Scientist: The target is a DUF2007 domain-containing protein from Bacteroidota: METRDKTIVLHVYSEMSEAKMIQDRLAENGIVSFLNDENVLGLDPVGGVELRLFEKDMEAAEKIIREGTKG

The starting minibinder is: HRLRDRVVVMSADFYRNPKTGRPQLNAAFRLRGDEDANIYIAIIADPVTGEPVLVIAEADSDEDREAAFEIALEILRRRLAQ

Predicted structure:
């Protein structure tokens, strides 16, 4: 089954390792996410790693990240 | 021209969901020469058969989506064969 969904940037992390940790936590809960490294693209040298996910998962993802970070 | 030649892999993350056992590939692509065109595809597969059971994608056109899907599926199948 295929769907057309819109992705949004949930958060921008300064380090790839931090972004991957969050992505792993989301994956444990069944939430699909994507990492887009602005520095690899050469578009923004002060940019970071964008964590993108499908819009439908935004609320659930925020809850998971909040619980994990306790912040 | 094949759109496949225009597609650059930005990321491709494979894992198995520990709760369901389902293998999954999350892949992001860009189109060569198109600064603002990104494609995002997630493929979730059956852990026994390896066939896709869910595909979620964002792309500007059906052609872009199909080209990226072919590459993503190839990556997923290679990981499943390991």
């Amino acid at each position: 089954m295929e769907t057309r969904d819109k992705t949004i940037v949930l958060h921008v992390y300064s380090e790839m390792s931090e972004a991957k940790m969050i992505q792993d936590r989301l994956a444990e809960n069944g939430i699909v996410s994507f990492l887009n490294d602005e520095n690899v693209l050469g578009l923004d040298p002060v940019g970071g790693v964008e964590l993108r996910l499908f819009e439908k998962d935004m609320e659930a993802a925020e809850k998971i990240i909040r619980e994990g970070t306790k912040g | 021209h094949r759109l496949r030649d225009r597609v650059v892999v930005m990321s491709a993350d494979f894992y198995r969901n520990p709760k369901t056992g389902r293998p999954q590939l999350n892949a992001a692509f860009r189109l060569r020469g198109d600064e603002d065109a990104n494609i995002y595809i997630a493929i979730i597969a059956d852990p026994v058969t390896g066939e896709p059971v869910l595909v979620i994608a964002e792309a500007d056109s059906d052609e872009d989506r199909e080209a990226a899907f072919e590459i993503a599926l190839e990556i997923l199948r290679r990981r499943l064969a390991q």

Colleague: All structures and outcomes here are computed predictions, not laboratory measurements.

Scientist: What does M10H/S11E/E58Q do in the first round?

Colleague: It alters the binder's first and fourth strands. The start has no reliable pose, so the old contacts are unknown. The variant is predicted to bind more weakly, and its own placement is too uncertain to explain why.

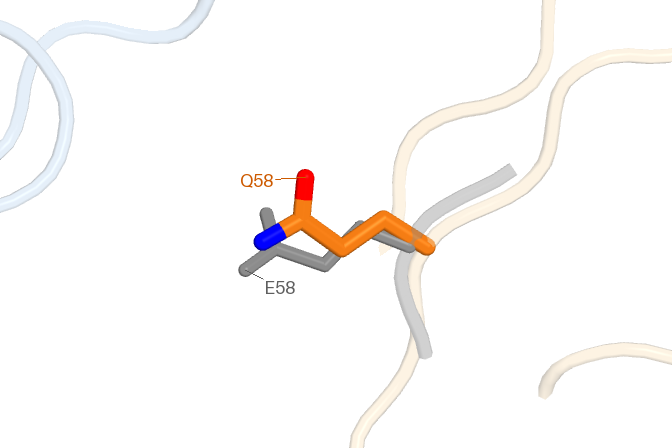
E58Q, with the old binder laid onto the new pose, shows the old side chain in gray and the new in orange; target residues, otherwise blue, are too distant to draw. These views use one predicted model apiece and draw its polar contacts as dashes; some don't hold up in repeat predictions, and the text doesn't count them.

Scientist: And Q24K/D62E, in the second strand and the helix?

Colleague: Again the old contacts are unknown. This is inferior to the start by the score, with no trustworthy pose to interpret.

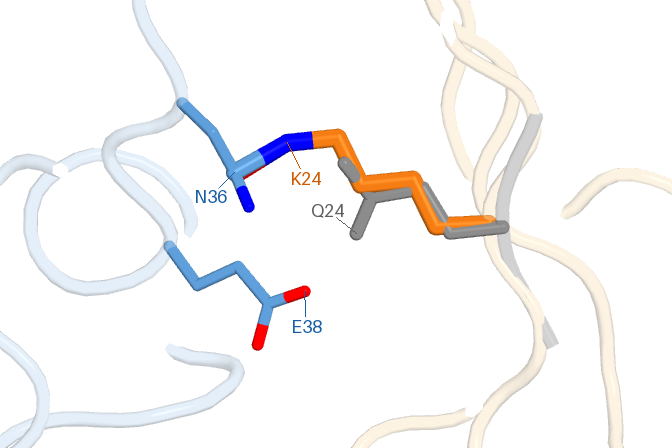
Q24K with target N36 and E38, the old binder laid onto the new pose.

Scientist: What about N17H/I56L?

Colleague: These sit in the first and fourth strands, with no known partners. Predicted binding is about unchanged and the pose stays uncertain, so the start remains the running best.

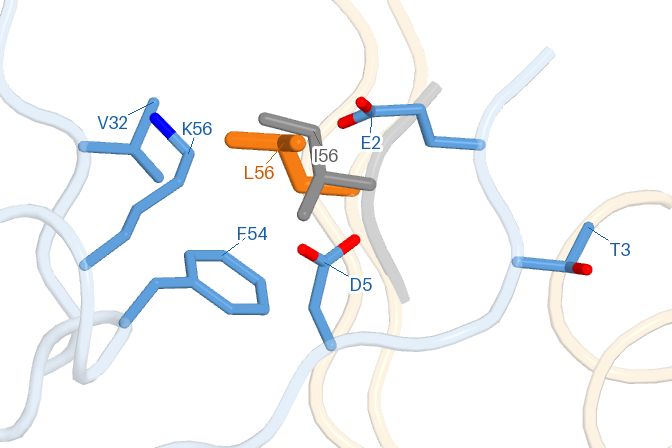
I56L with target E2, T3, D5, V32, F54 and K56.

Scientist: What if that same isoleucine becomes arginine, I56R?

Colleague: The design is predicted to bind more tightly and becomes the running best. A credible pose appears, with binder R56 lying against target F54 and K56 and forming a salt bridge to D57. Since leucine made little difference, the charge pairing probably matters, despite the target's positive K56 nearby.

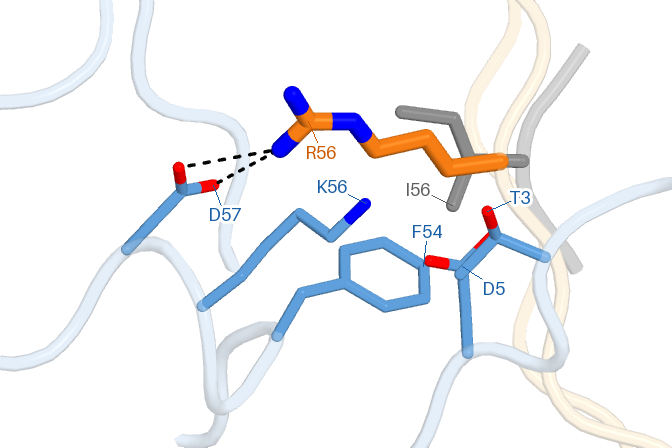
I56R with target T3, D5, F54, K56 and D57.

Scientist: How does Y40W/A42S/A59Y fare?

Colleague: In the binder's third strand, Y40 rests on target T7, F34 and R52, hydrogen bonding to R52, while A42 meets target V32. Binder A59, in a loop, has no steady partner. The result is about level by the score and is not kept. The pose shifts: W40 packs only against target F34, S42 grazes it, Y59 finds no lasting contact, and binder N17 loses its bonds to the target backbone. The contacts don't explain why these losses cost so little.

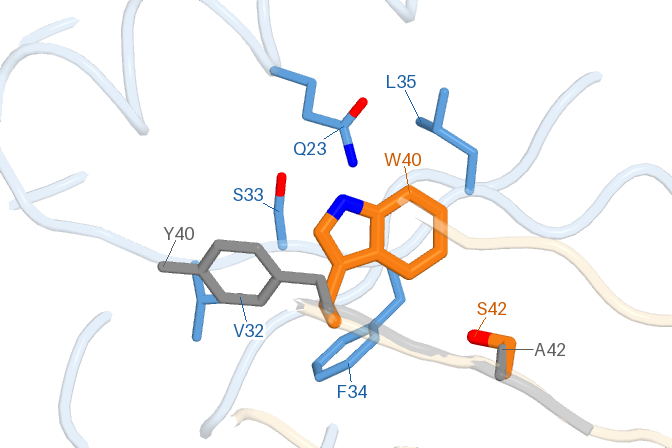
Y40W/A42S with target Q23, V32, S33, F34 and L35, the old binder laid onto the new pose.

Scientist: And Q24R?

Colleague: Binder Q24, in the second strand, just brushes target A27 and V32. With arginine, the design is predicted to bind more weakly and is dropped. Its pose becomes unreliable, leaving the cause unclear.

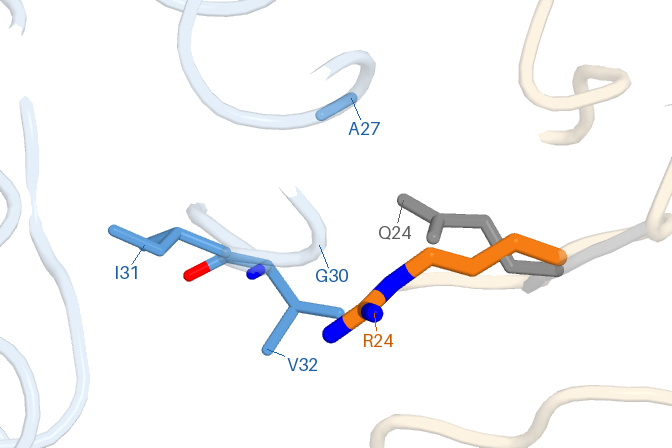
Q24R with target A27, G30, I31 and V32, the variant laid onto the earlier pose.

Scientist: What happens with D13H/I41L/R77E?

Colleague: First-strand D13 grazes target Q23, third-strand I41 grazes target F34, and helical R77 has no steady contact. The trio is far superior by the score and becomes the running best. H13 packs against target Q23 and hydrogen bonds to D24, while L41 and E77 gain no contacts. As the pose shifts, binder S11 bonds to target L35's backbone and binder N26 meets target V32, though N17 and N26 lose bonds to the target backbone. Removing a negative charge near target D24 plausibly helps, but no mutation is isolated.

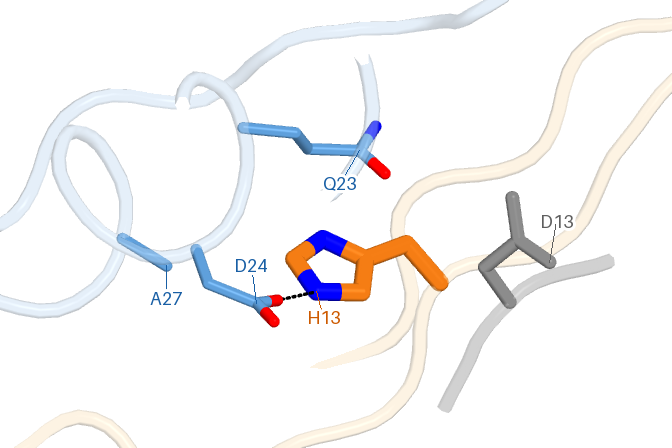
D13H with target Q23, D24 and A27.

Scientist: How about Y40W/A59Y on this background?

Colleague: Binder Y40 now hydrogen bonds to target N36 as well as R52, and A59 skims target T3. The pair is inferior by the score and is set aside. W40 keeps the packing on target T7, F34 and R52 but loses both bonds. Y59 packs against target R4 and makes a backbone hydrogen bond to it, while binder V55 and A57 pair with target T3's backbone. Losing Y40's hydroxyl may outweigh those gains.

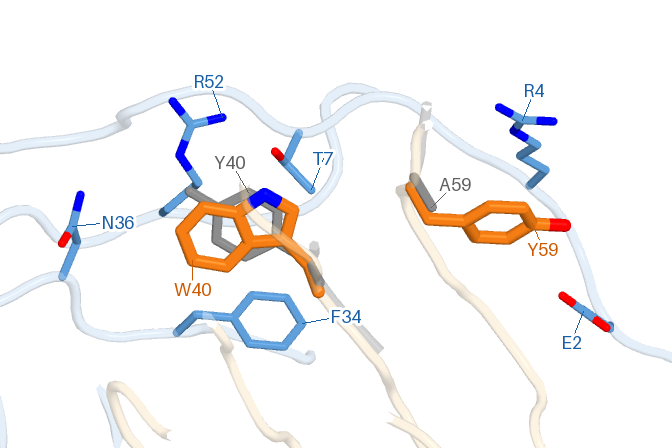
Y40W/A59Y with target E2, R4, T7, F34, N36 and R52.

Scientist: And L54I/A59Y?

Colleague: Fourth-strand L54 rests on target M1, and A59 still skims target T3. This combination is predicted to bind more tightly and is carried forward. I54 packs against target E2, while Y59 hydrogen bonds to E2 and engages R4 as before. Binder V55 and A57 again pair with target T3, and binder S11 packs against target L35. Securing the target's N-terminal stretch while keeping Y40 seems useful, though I54 may contribute.

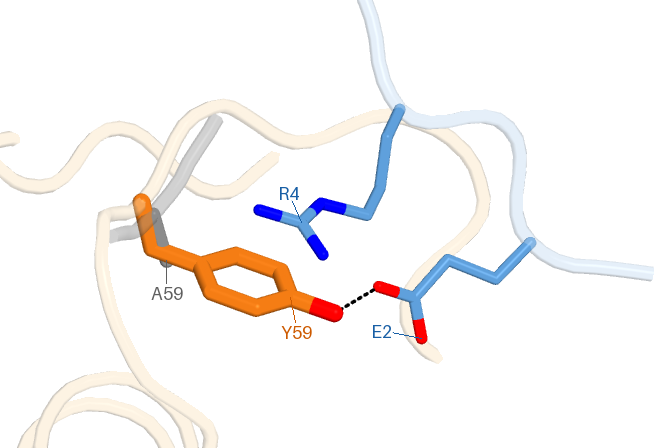
A59Y with target E2 and R4.

Scientist: What does A27F/Y59Q do?

Colleague: The binder's A27, in the second strand, lightly touches target F34, and Y59 holds target E2 and R4. The variant is predicted to bind far more weakly and is discarded, with no dependable pose. Phenylalanine might crowd the interface, or glutamine might fail to replace the ring against R4.

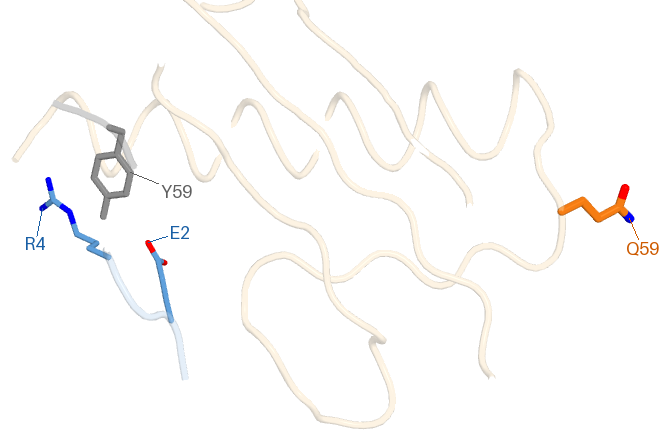
Y59Q with target E2 and R4, the variant laid onto the earlier pose.

Scientist: And Y15Q, in the first strand?

Colleague: Binder Y15 lies against target A27. Glutamine is inferior by the score, so tyrosine stays. Q15 scarcely reaches that alanine, and binder S11 and A42 lose their packing on target L35 and V32, respectively. The broad ring probably covers this spot on the target's helix and steadies neighboring contacts.

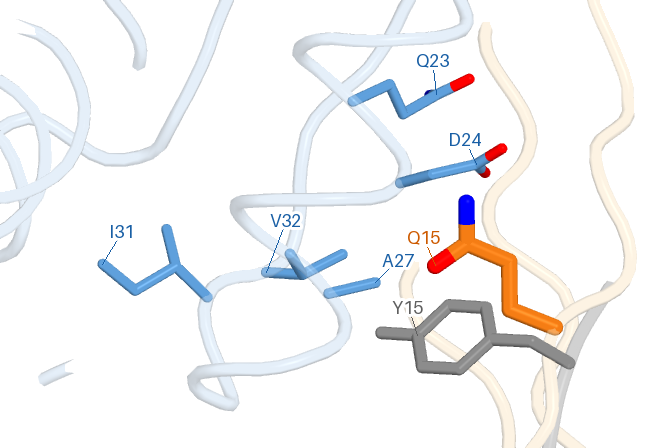
Y15Q with target Q23, D24, A27, I31 and V32.

Scientist: What about reversing two earlier mutations with H13D/L41I?

Colleague: Binder H13 engages target Q23 and D24, while L41 only brushes target F34. The reversal is far inferior by the score, loses its reliable pose and is not kept. Binder E77 remains, so it cannot sustain the earlier gain alone. Repulsion between binder D13 and target D24 is plausible, but position 41 changes too.

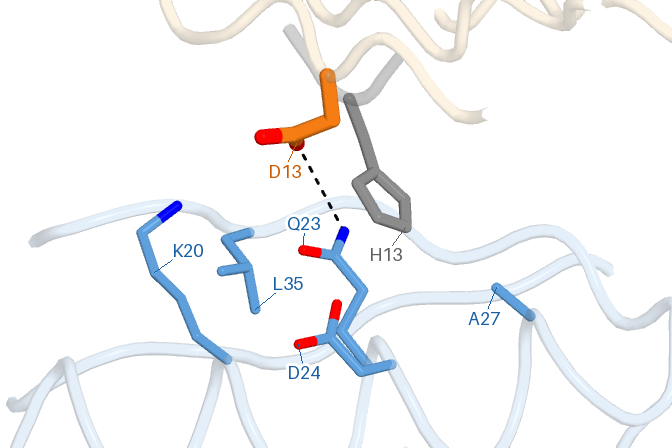
H13D with target K20, Q23, D24, A27 and L35.

Scientist: How does A57Y fare?

Colleague: Binder A57, in the fourth strand, pairs backbone to backbone with target T3 and D5. The mutant is predicted to bind more weakly, so alanine stays. Y57 keeps those bonds and packs against target E2, T3 and R4, and binder D60 gains a salt bridge to R4. However, binder Y59 loses its bond to E2 and its packing on R4, suggesting that the two tyrosines compete for one surface.

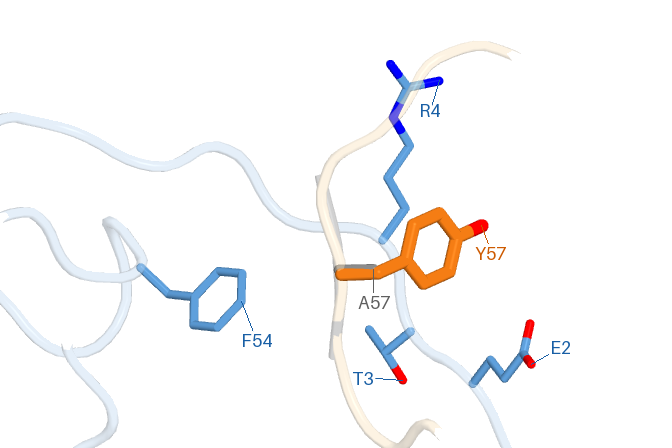
A57Y with target E2, T3, R4 and F54.

Scientist: And A27V/L31P/I54L?

Colleague: In the binder's second strand, A27 grazes target F34 and L31 has no steady partner; fourth-strand I54 rests on target E2. By the score this design is superior, making it the running best. V27 still grazes F34, P31 has no lasting contact, and L54 still meets E2, so the contacts don't explain the gain.

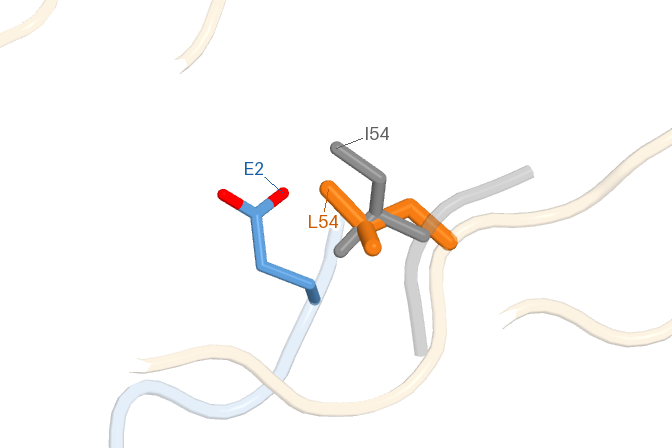
I54L with target E2.

Scientist: What does R56I do here?

Colleague: Binder R56 now forms salt bridges to target D5 and D57 and lies against F54. With isoleucine, the binder is predicted to bind more weakly, so arginine stays. I56 keeps the F54 packing but cannot form the bridges, and target E2 loses its bond to binder Y59 and its packing with binder R65. This supports a role for the positive charge.

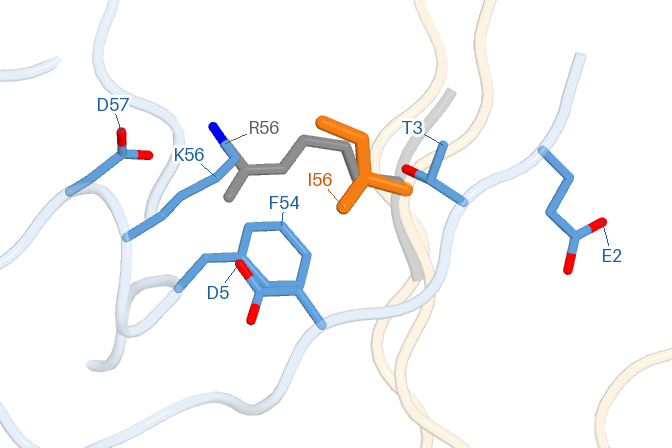
R56I with target E2, T3, D5, F54, K56 and D57.

Scientist: How about N17H/Y59E?

Colleague: Binder N17 skims target G30, and Y59 holds target E2 and R4. This pair is far inferior by the score and is dropped, its placement uncertain. N17H was part of a neutral round earlier, so suspicion falls on glutamate, which removes the ring and could repel target E2. Neither mutation is tested alone.

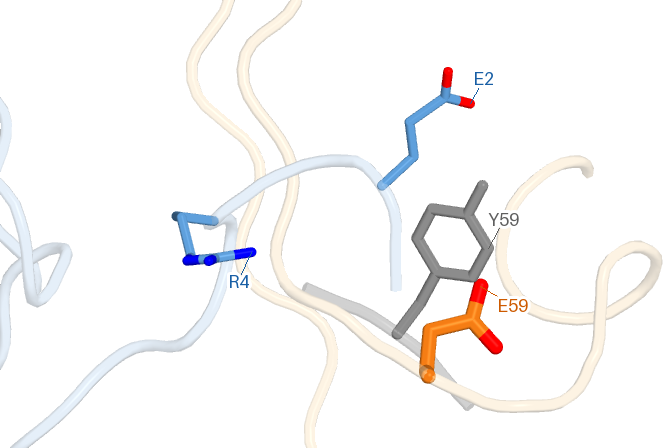
Y59E with target E2 and R4.

Scientist: And H13D/L41I/R56Y?

Colleague: Binder H13 meets target Q23 and D24, L41 grazes target F34, and R56 bridges target D5 and D57. The variant is predicted to bind far more weakly and is rejected. No reliable pose emerges. Adding an acid and removing a positive charge beside acidic patches may both hurt, but the three effects cannot be separated.

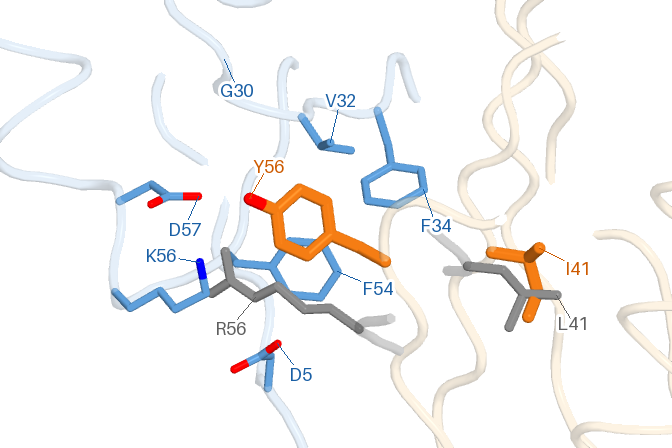
R56Y/L41I with target D5, G30, V32, F34, F54, K56 and D57.

Scientist: Which design is best overall?

Colleague: The one carrying D13H/A27V/L31P/I41L/I56R/A59Y/R77E, which has a confidently modelled interface and is predicted to bind far more tightly than the start: HRLRDRVVVMSAHFYRNPKTGRPQLNVAFRPRGDEDANIYLAIIADPVTGEPVLVRAEYDSDEDREAAFEIALEILERRLAQ

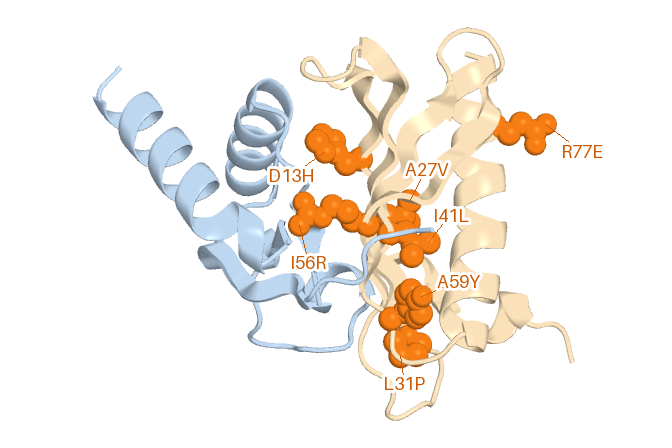
The final complex, with the target pale blue, the binder pale orange and side chains that differ from the start as orange spheres.

Scientist: What does this target want from a binder?

Colleague: The predictions favor a strand that pairs with the backbone of target T3 and D5 through binder V55 and a small residue at 57. Between them, arginine at 56 suits target D5, D57 and F54. Tyrosine at 59 suits target E2 and R4, although it is never tested alone.

Along the target's helix, they favor an aromatic ring at binder 15 over target A27, and histidine at 13 beside target Q23 and D24, always tested together with leucine at 41. Binder N26, A28, Y40 and A42 cover the hydrophobic patch at target V32 and F34, with Y40 also hydrogen bonding to target R52.

They disfavor glutamine at binder 15, arginine at 24, isoleucine at 56 and a bulky tyrosine at 57. Combined mutations also suggest avoiding acids at 13 and 59, where the target is itself acidic, and tryptophan at 40, which gives up tyrosine's hydrogen bonding.